Student: The target is the guanine nucleotide exchange factor MSS4 homolog from Gamasina: MSTEIVRDGKNKFQIQCPHCSSRILCEQTGAYLKQEMQVPKPDCVEETFETLEEFWKVESLMTFENIGMTKPSPSGVRYLTCCDCERGPLGIFDSPNDTAFVAIARVKNEPDSK

The starting antibody, numbered sequentially along each chain, is: VH: EVQLVESGGGLVKPGGSLKLSCTASGFEFSYNAMSWVRQTPEKRLEWVAFIKAKTQKKYYPDTVKGRFTISRDNAENTLYLQMSSLKSEDTAIYYCARATILGILYWGLGTTLTVSS VL: DIQMTQSPSSLSASLGGRVTITCKASQDIYNYLAWYQHKPGKGPRLLIHYSSKLLPGIPSRFSGSGSGRDYSFSISNLEPEDVATYYCLQAYEGYSFGAGTKLELK

Modelled complex:
């Protein structure tokens, strides 16, 4: 349980890009979700995946302050990126349901100066 | 409570220059990509500039590229559009806008530019 | 560039009636389509994003649908405040607007 970063089932703190600190989500806008999903590994020449287990679920892309997205793969899958610095993948986008899953392992979940 | 207030519009002769400003409040301006969109006298909407929040990378359509420059002052919550080599086709109401992956979330009130001799 | 063909250019309808506006994209836009209401003297107002999702506070008599290249916007139970010009916007690759539809009451 990530009680240090979760309050009332949502992100306790704003969520920021780990590379440029651009704000991805305001506090209390993403729902904590523990669910296994395959996410592409960052900085790999060929597309390879890892299993991640913790996400901020966001049910409308309009909730994001600063999010970007890959073009659809041949299979139609899209991945989240930072709109500002364009780095990622930060998570997964489920196009049929307009639902985004921000990987907790791929973002800043709390202020730097604790 | 979100407010985007444009200013600096007016009457300019062809070939002239003008700088538009937009002050923002009610949201964290420095974390948000911004855009300028214009409405022509024929009531068409046309995107004219886009700027990212932190990297401040800028994008323009071919119709204005090289003539218009978008910029921002994140400390003053202010967006700018510097326009030069103005043509009659640039006559429009110019809107300051908060841009997102899904389109424009908030629009300002607009400021009018008229380019005529 | 993605071209958006919006029709009709104008509509006239009675109070309490229903109208439908369409936009067709020159390529697939994967539901990255928004609908705006624009009244003179104000900035446009976002009504619907992602083809069919109403923003909070927008009455349910507004609706949107479609996929691929073909999208529709409807207003049911028309009210006097619905007199406006309506625009679609694709946000899949850059921004492109439809030409607009002016709605008037009979």
């Amino acid at each position: 349980m990530s009680t240090e970063i979760v309050r009332d089932g949502k992100n306790k703190f704003q969520i920021q890009c780990p590379h440029c600190s651009s704000r991805i989500l305001c506090e209390q806008t993403g729902a904590y979700l523990k669910q296994e999903m395959q996410v592409p590994k960052p900085d790999c020449v060929e597309e390879t995946f890892e299993t991640l287990e913790e996400f901020w679920k966001v049910e409308s892309l309009m909730t994001f302050e600063n999010i970007g997205m890959t073009k659809p793969s041949p299979s139609g899958v899209r991945y989240l990126t930072c709109c500002d610095c364009e780095r990622g993948p930060l998570g997964i986008f489920d196009s049929p349901n307009d639902t985004a899953f921000v990987a907790i392992a791929r973002v800043k979940n709390e202020p730097d100066s604790k | 409570e979100v407010q985007l207030v444009e200013s600096g519009g007016g009457l300019v002769k062809p070939g002239g220059s003008l700088k538009l400003s937009c002050t923002a409040s009610g949201f964290e301006f420095s974390y948000n990509a911004m855009s300028w969109v214009r409405q022509t006298p024929e009531k068409r909407l046309e995107w004219v500039a886009f700027i990212k929040a932190k990297t401040q990378k800028k994008y323009y359509p071919d119709t204005v590229k090289g003539r218009f420059t978008i910029s921002r002052d994140n400390a003053e919550n202010t967006l700018y559009l510097q326009m030069s080599s103005l043509k009659s086709e640039d006559t429009a109401i110019y809107y300051c806008a908060r841009a997102t992956i899904l389109g424009i979330l908030y629009w300002g009130l607009g400021t009018t530019l008229t380019v005529s001799s | 560039d993605i071209q958006m063909t919006q029709s009709p250019s104008s509509l006239s309808a009675s109070l309490g009636g229903r109208v439908t506006i369409t936009c067709k994209a020159s390529q697939d836009i994967y539901n990255y389509l928004a609908w705006y209401q624009h009244k003179p003297g104000k900035g446009p107002r976002l009504l619907i994003h992602y083809s069919s999702k109403l923003l909070p506070g927008i009455p349910s008599r507004f609706s949107g649908s479609g996929s691929g290249r073909d999208y529709s916007f409807s207003i049911s139970n028309l009210e006097p405040e619905d007199v406006a010009t309506y625009y679609c916007l694709q946000a899949y690759e850059g921004y492109s607007f439809g030409a607009g539809t002016k709605l008037e009451l009979k």

Tutor: All structures and outcomes here are computed predictions, judged at the interface rather than measured.

Student: What does VL Y32D/G94L do?

Tutor: The modelled interface improves greatly, making this mutant the running best. VL Y32 packs against and hydrogen-bonds to target R78, whereas aspartate forms a salt bridge with it. VL position 94 makes no steady contact either way, so the charge pairing is the likelier cause, though the substitutions come together.

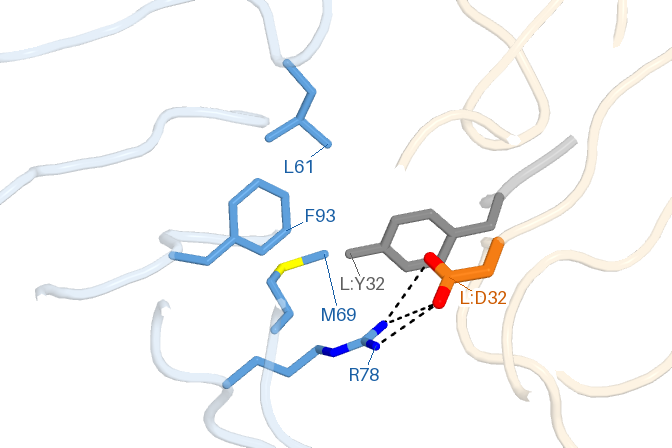
VL Y32D is shown near target M69 and R78, with the old side chain gray, the new orange and target residues blue. Here and below, any dashes link polar atoms that lie close in one sampled model; the text goes by what most predictions agree on, which may be fewer bonds.

Student: What about VL D32Y/Y92R?

Tutor: The modelled interface deteriorates sharply. Restoring tyrosine removes the salt bridge to target R78, while VL R92 replaces packing against target K71 with a nearby like charge. Both probably suit this positive patch poorly.

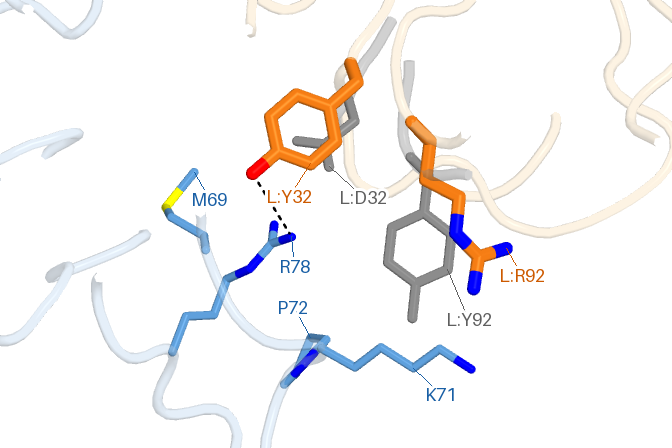
VL D32Y/Y92R is shown with target K71, P72 and R78.

Student: And VH N32H/A53P/L102V?

Tutor: The modelled interface is about the same, so the running best stays. VH H32 turns a glancing contact with target E65 into hydrogen bonds, VH P53 rests against target D84, and valine keeps leucine's contacts with target L61 and M62. Hydrogen bonds lost from VH Y31 and K52 may offset the gains.

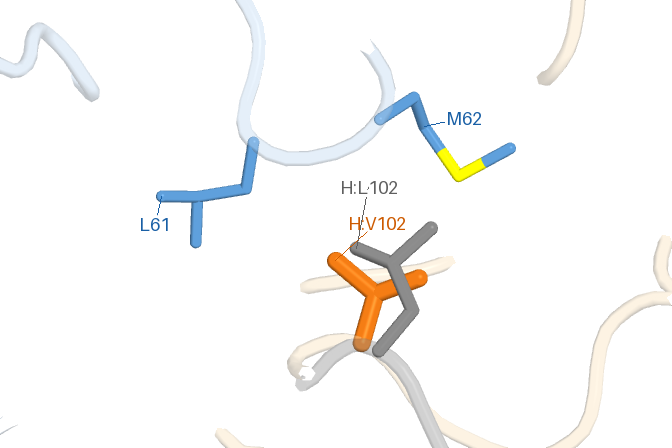
VH L102V is shown beside target L61 and M62.

Student: How does VH K52E/A53I fare?

Tutor: It makes the modelled interface deteriorate severely, leaving no reliable placement for the antibody. VH K52 normally pairs with target E86 and hydrogen-bonds to the backbone of target C83 and D84. Glutamate may be repelled by this acidic loop, and isoleucine may crowd it where alanine only grazes it.

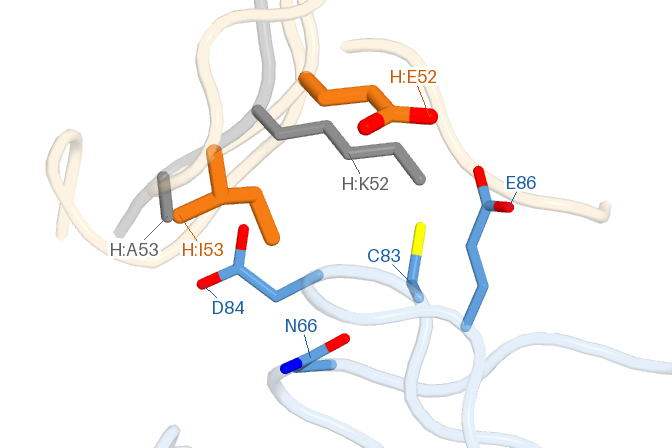
VH K52E/A53I is shown with target C83, D84 and E86.

Student: What happens with VH Y31F and VL Y50G/L55M?

Tutor: The modelled interface holds level. VH F31 still lies against target R23 but loses a backbone hydrogen bond to target N66. VL G50 gives up tyrosine's packing against target F93 and D98, while VL M55 retains contact with target M62. New contacts from VH A53 and I101 may compensate.

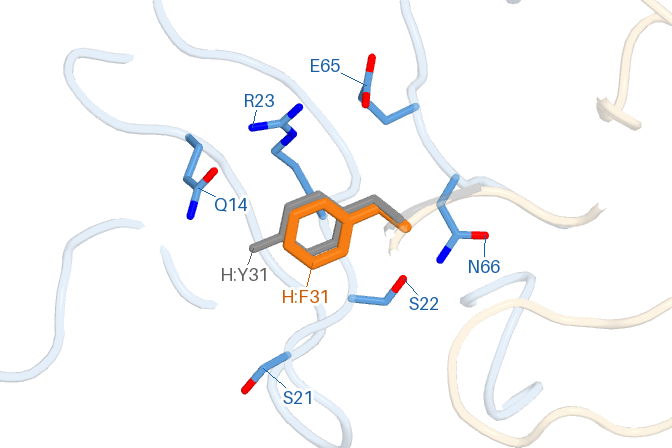
VH Y31F is shown near target R23 and N66.

Student: And VH I104F with VL E93D?

Tutor: Little changes in the modelled interface. Neither original residue steadily engages the target. VH F104 does not either, and VL D93 only brushes target K71.

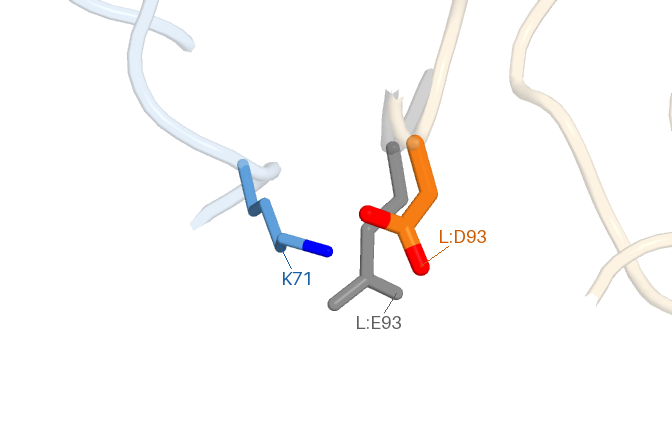
VL E93D is shown beside target K71.

Student: What about VH A53R/I101M with VL Y30K?

Tutor: The modelled interface deteriorates greatly, and no dependable arrangement emerges. Beforehand, VH A53 grazes target D84, VH I101 covers target I67, G68 and M69, and VL Y30 meets target P72. Longer VH side chains may fit badly, and lysine may be repelled by the positive patch, but no culprit can be singled out.

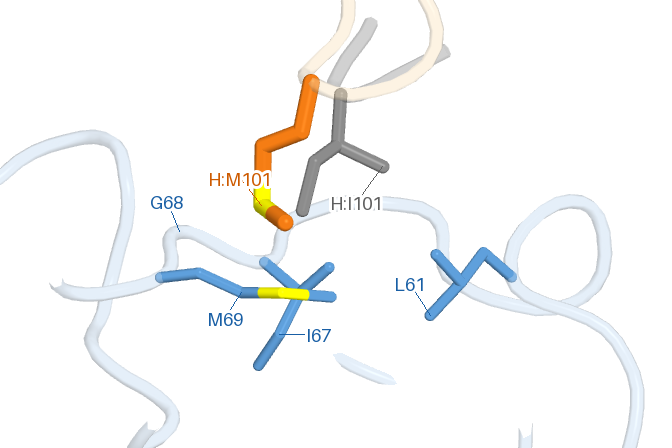
VH I101M is shown with target I67, G68 and M69.

Student: How does VH Y31R/K54Y compare?

Tutor: It leaves the modelled interface much as it was. VH R31 gains a salt bridge to target D112 but puts positive charge against target R23, where tyrosine was neutral. VH Y54 packs more broadly than lysine and trades a hydrogen bond to the target backbone at C20 for one at R23. Gains and costs may cancel.

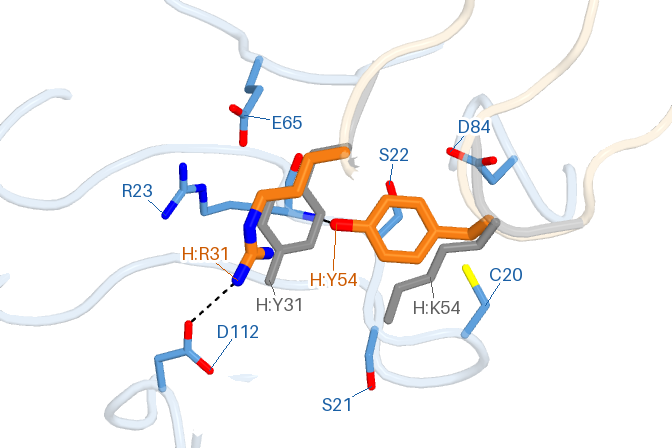
VH Y31R/K54Y is shown with target S22, R23, D84 and D112.

Student: And VH K54N/L102F with VL E93K?

Tutor: Here the modelled interface deteriorates. VH N54 preserves lysine's contacts, and VL position 93 remains unengaged. VH F102, however, leaves target M62 for the target strand from I67 to M69, where VH I101 loses contacts. The larger ring may be displacing its neighbour.

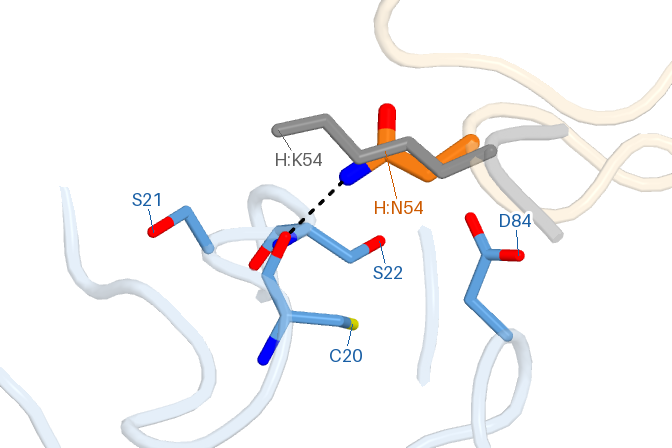
VH K54N is shown near target C20, S22 and D84.

Student: What does VH K54S/T55R/R98K do?

Tutor: The modelled interface deteriorates. VH S54 adds a hydrogen bond to target D84 but lets go of target C20 and S22. VH R55 loses some of threonine's hydrogen bonds to that aspartate, and VH K98 loses arginine's faint contact with target F64 and E65. Threonine's compact hydroxyl side chain may fit the loop better, though its effect is not isolated.

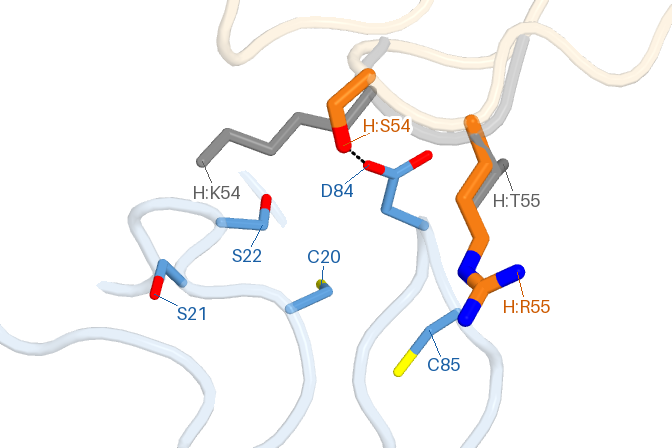
VH K54S/T55R is shown with target S22, D84 and C85.

Student: What about VH N32H with VL L55Q?

Tutor: The modelled interface stays level. Histidine again hydrogen-bonds to target E65, which asparagine only skims, and glutamine takes leucine's place against target M62. The contacts do not explain why the added bonds bring no gain.

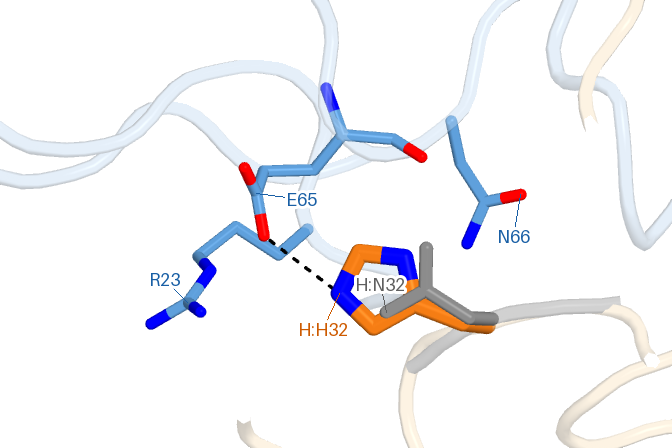
VH N32H is shown beside target E65 and N66.

Student: And VH Y31H with VL Y50F/P56L?

Tutor: There is no clear change in the modelled interface. VH H31 keeps tyrosine's contacts with target R23 and N66. VL F50 still meets target F93 and D98 and adds target L61, suggesting the hydroxyl is dispensable. VL L56 loses proline's contact with target M62.

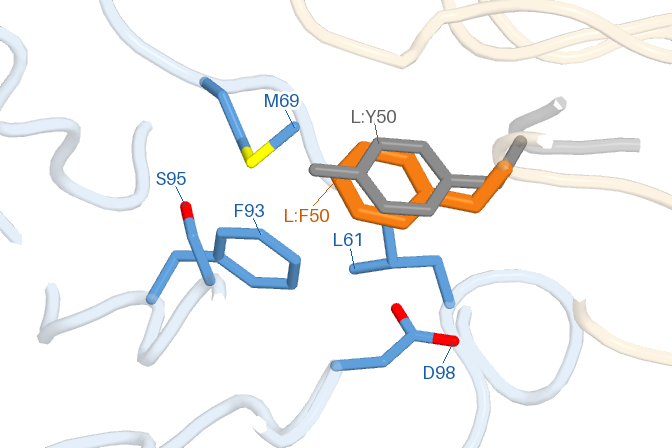
VL Y50F is shown with target L61, F93 and D98.

Student: How does VH A53P/T100N/L102V fare?

Tutor: The modelled interface improves, and this mutant becomes the running best. VH P53 meets target D84 more closely than alanine, and VH V102 stays against target L61 and M62. Unlike threonine, VH N100 lightly reaches target F64 and E65, while VH R98 gains a salt bridge to that glutamate. Since VH A53P/L102V brings no gain alongside VH N32H, the asparagine probably matters, perhaps by repositioning its loop.

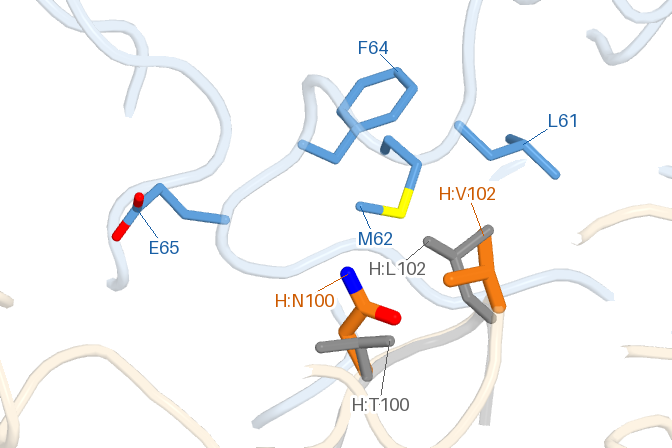
VH T100N/L102V is shown with target L61, M62, F64 and E65.

Student: What happens with VH L105A and VL Y30P/L55P?

Tutor: The modelled interface is essentially unchanged. VH A105 largely withdraws from target M62, but VL P55 keeps that contact and VL L46 joins in, possibly compensating. VL P30 retains tyrosine's packing against target P72 and adds a backbone hydrogen bond to target R78.

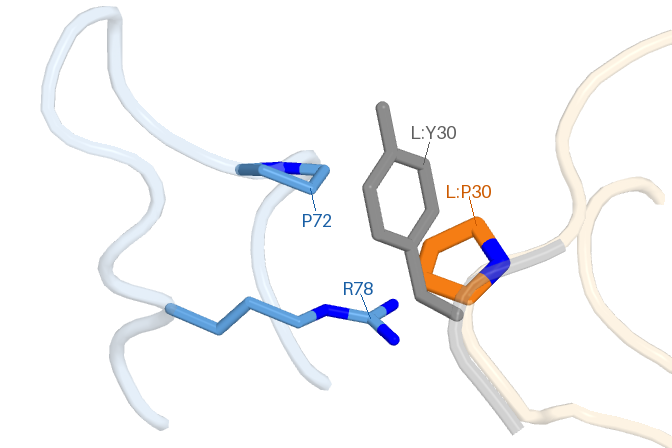
VL Y30P is shown beside target P72 and R78.

Student: And VH P53A/I101A with VL Y92D?

Tutor: The modelled interface comes out about even. The alanines loosen packing against target D84 and the target strand from I67 to M69. VL D92 exchanges tyrosine's broad packing for a salt bridge to target K71, which may balance those losses.

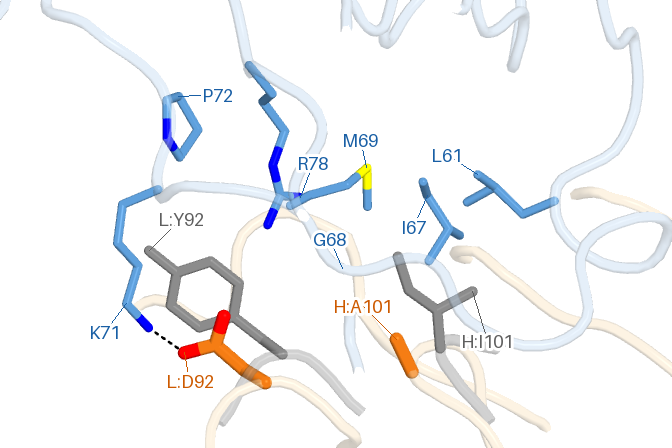
VH I101A and VL Y92D are shown with target I67, G68, M69 and K71.

Student: What about VL S51A/L55V/Y92V?

Tutor: With these the modelled interface improves, giving a new running best. VL position 51 stays out of steady contact, and VL V55 still meets target M62. VL V92 only grazes target K71, where tyrosine covered target K71, P72 and R78. Elsewhere, VH K52 and N100 gain hydrogen bonds to the target backbone at D84 and M62, respectively. The substituted residues' own contacts do not explain the gain, but smaller side chains may let the antibody settle differently.

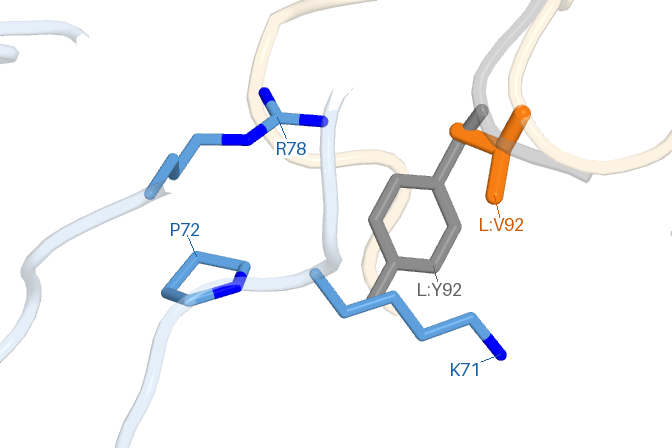
VL Y92V is shown with target K71, P72 and R78.

Student: Which design is best overall?

Tutor: That mutant, carrying VH A53P/T100N/L102V and VL Y32D/S51A/L55V/Y92V/G94L. Its modelled interface improves greatly on the start and is confidently predicted. Its sequence is: VH: EVQLVESGGGLVKPGGSLKLSCTASGFEFSYNAMSWVRQTPEKRLEWVAFIKPKTQKKYYPDTVKGRFTISRDNAENTLYLQMSSLKSEDTAIYYCARANIVGILYWGLGTTLTVSS VL: DIQMTQSPSSLSASLGGRVTITCKASQDIYNDLAWYQHKPGKGPRLLIHYASKLVPGIPSRFSGSGSGRDYSFSISNLEPEDVATYYCLQAVELYSFGAGTKLELK

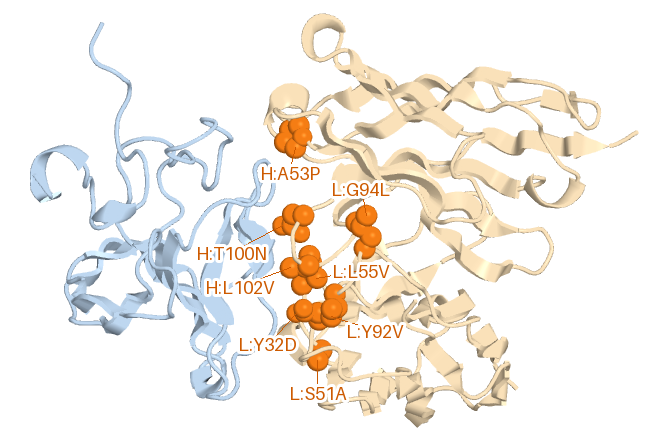
The final complex shows the target in pale blue, the binder in pale orange and side chains differing from the start as orange spheres.

Student: What does this target want from a binder?

Tutor: The predictions favor matched charges: VL D32 against target R78, VH K52 against target E86, and VH R98 against target E65. They also favor hydrogen bonding from VH T55 to target D84 and from VH N100 to the target backbone.

Around target L61, M62 and the strand from I67 to M69, they favor moderately sized aliphatic side chains such as VH I101 and V102. VH position 31 and VL positions 50 and 55 appear tolerant, and VL position 92 needs no ring.

They disfavor acid at VH position 52, bulk at VH positions 53, 55 and 102, and positive charge at VL positions 30 and 92, although each warning is inferred from substitutions made in combination.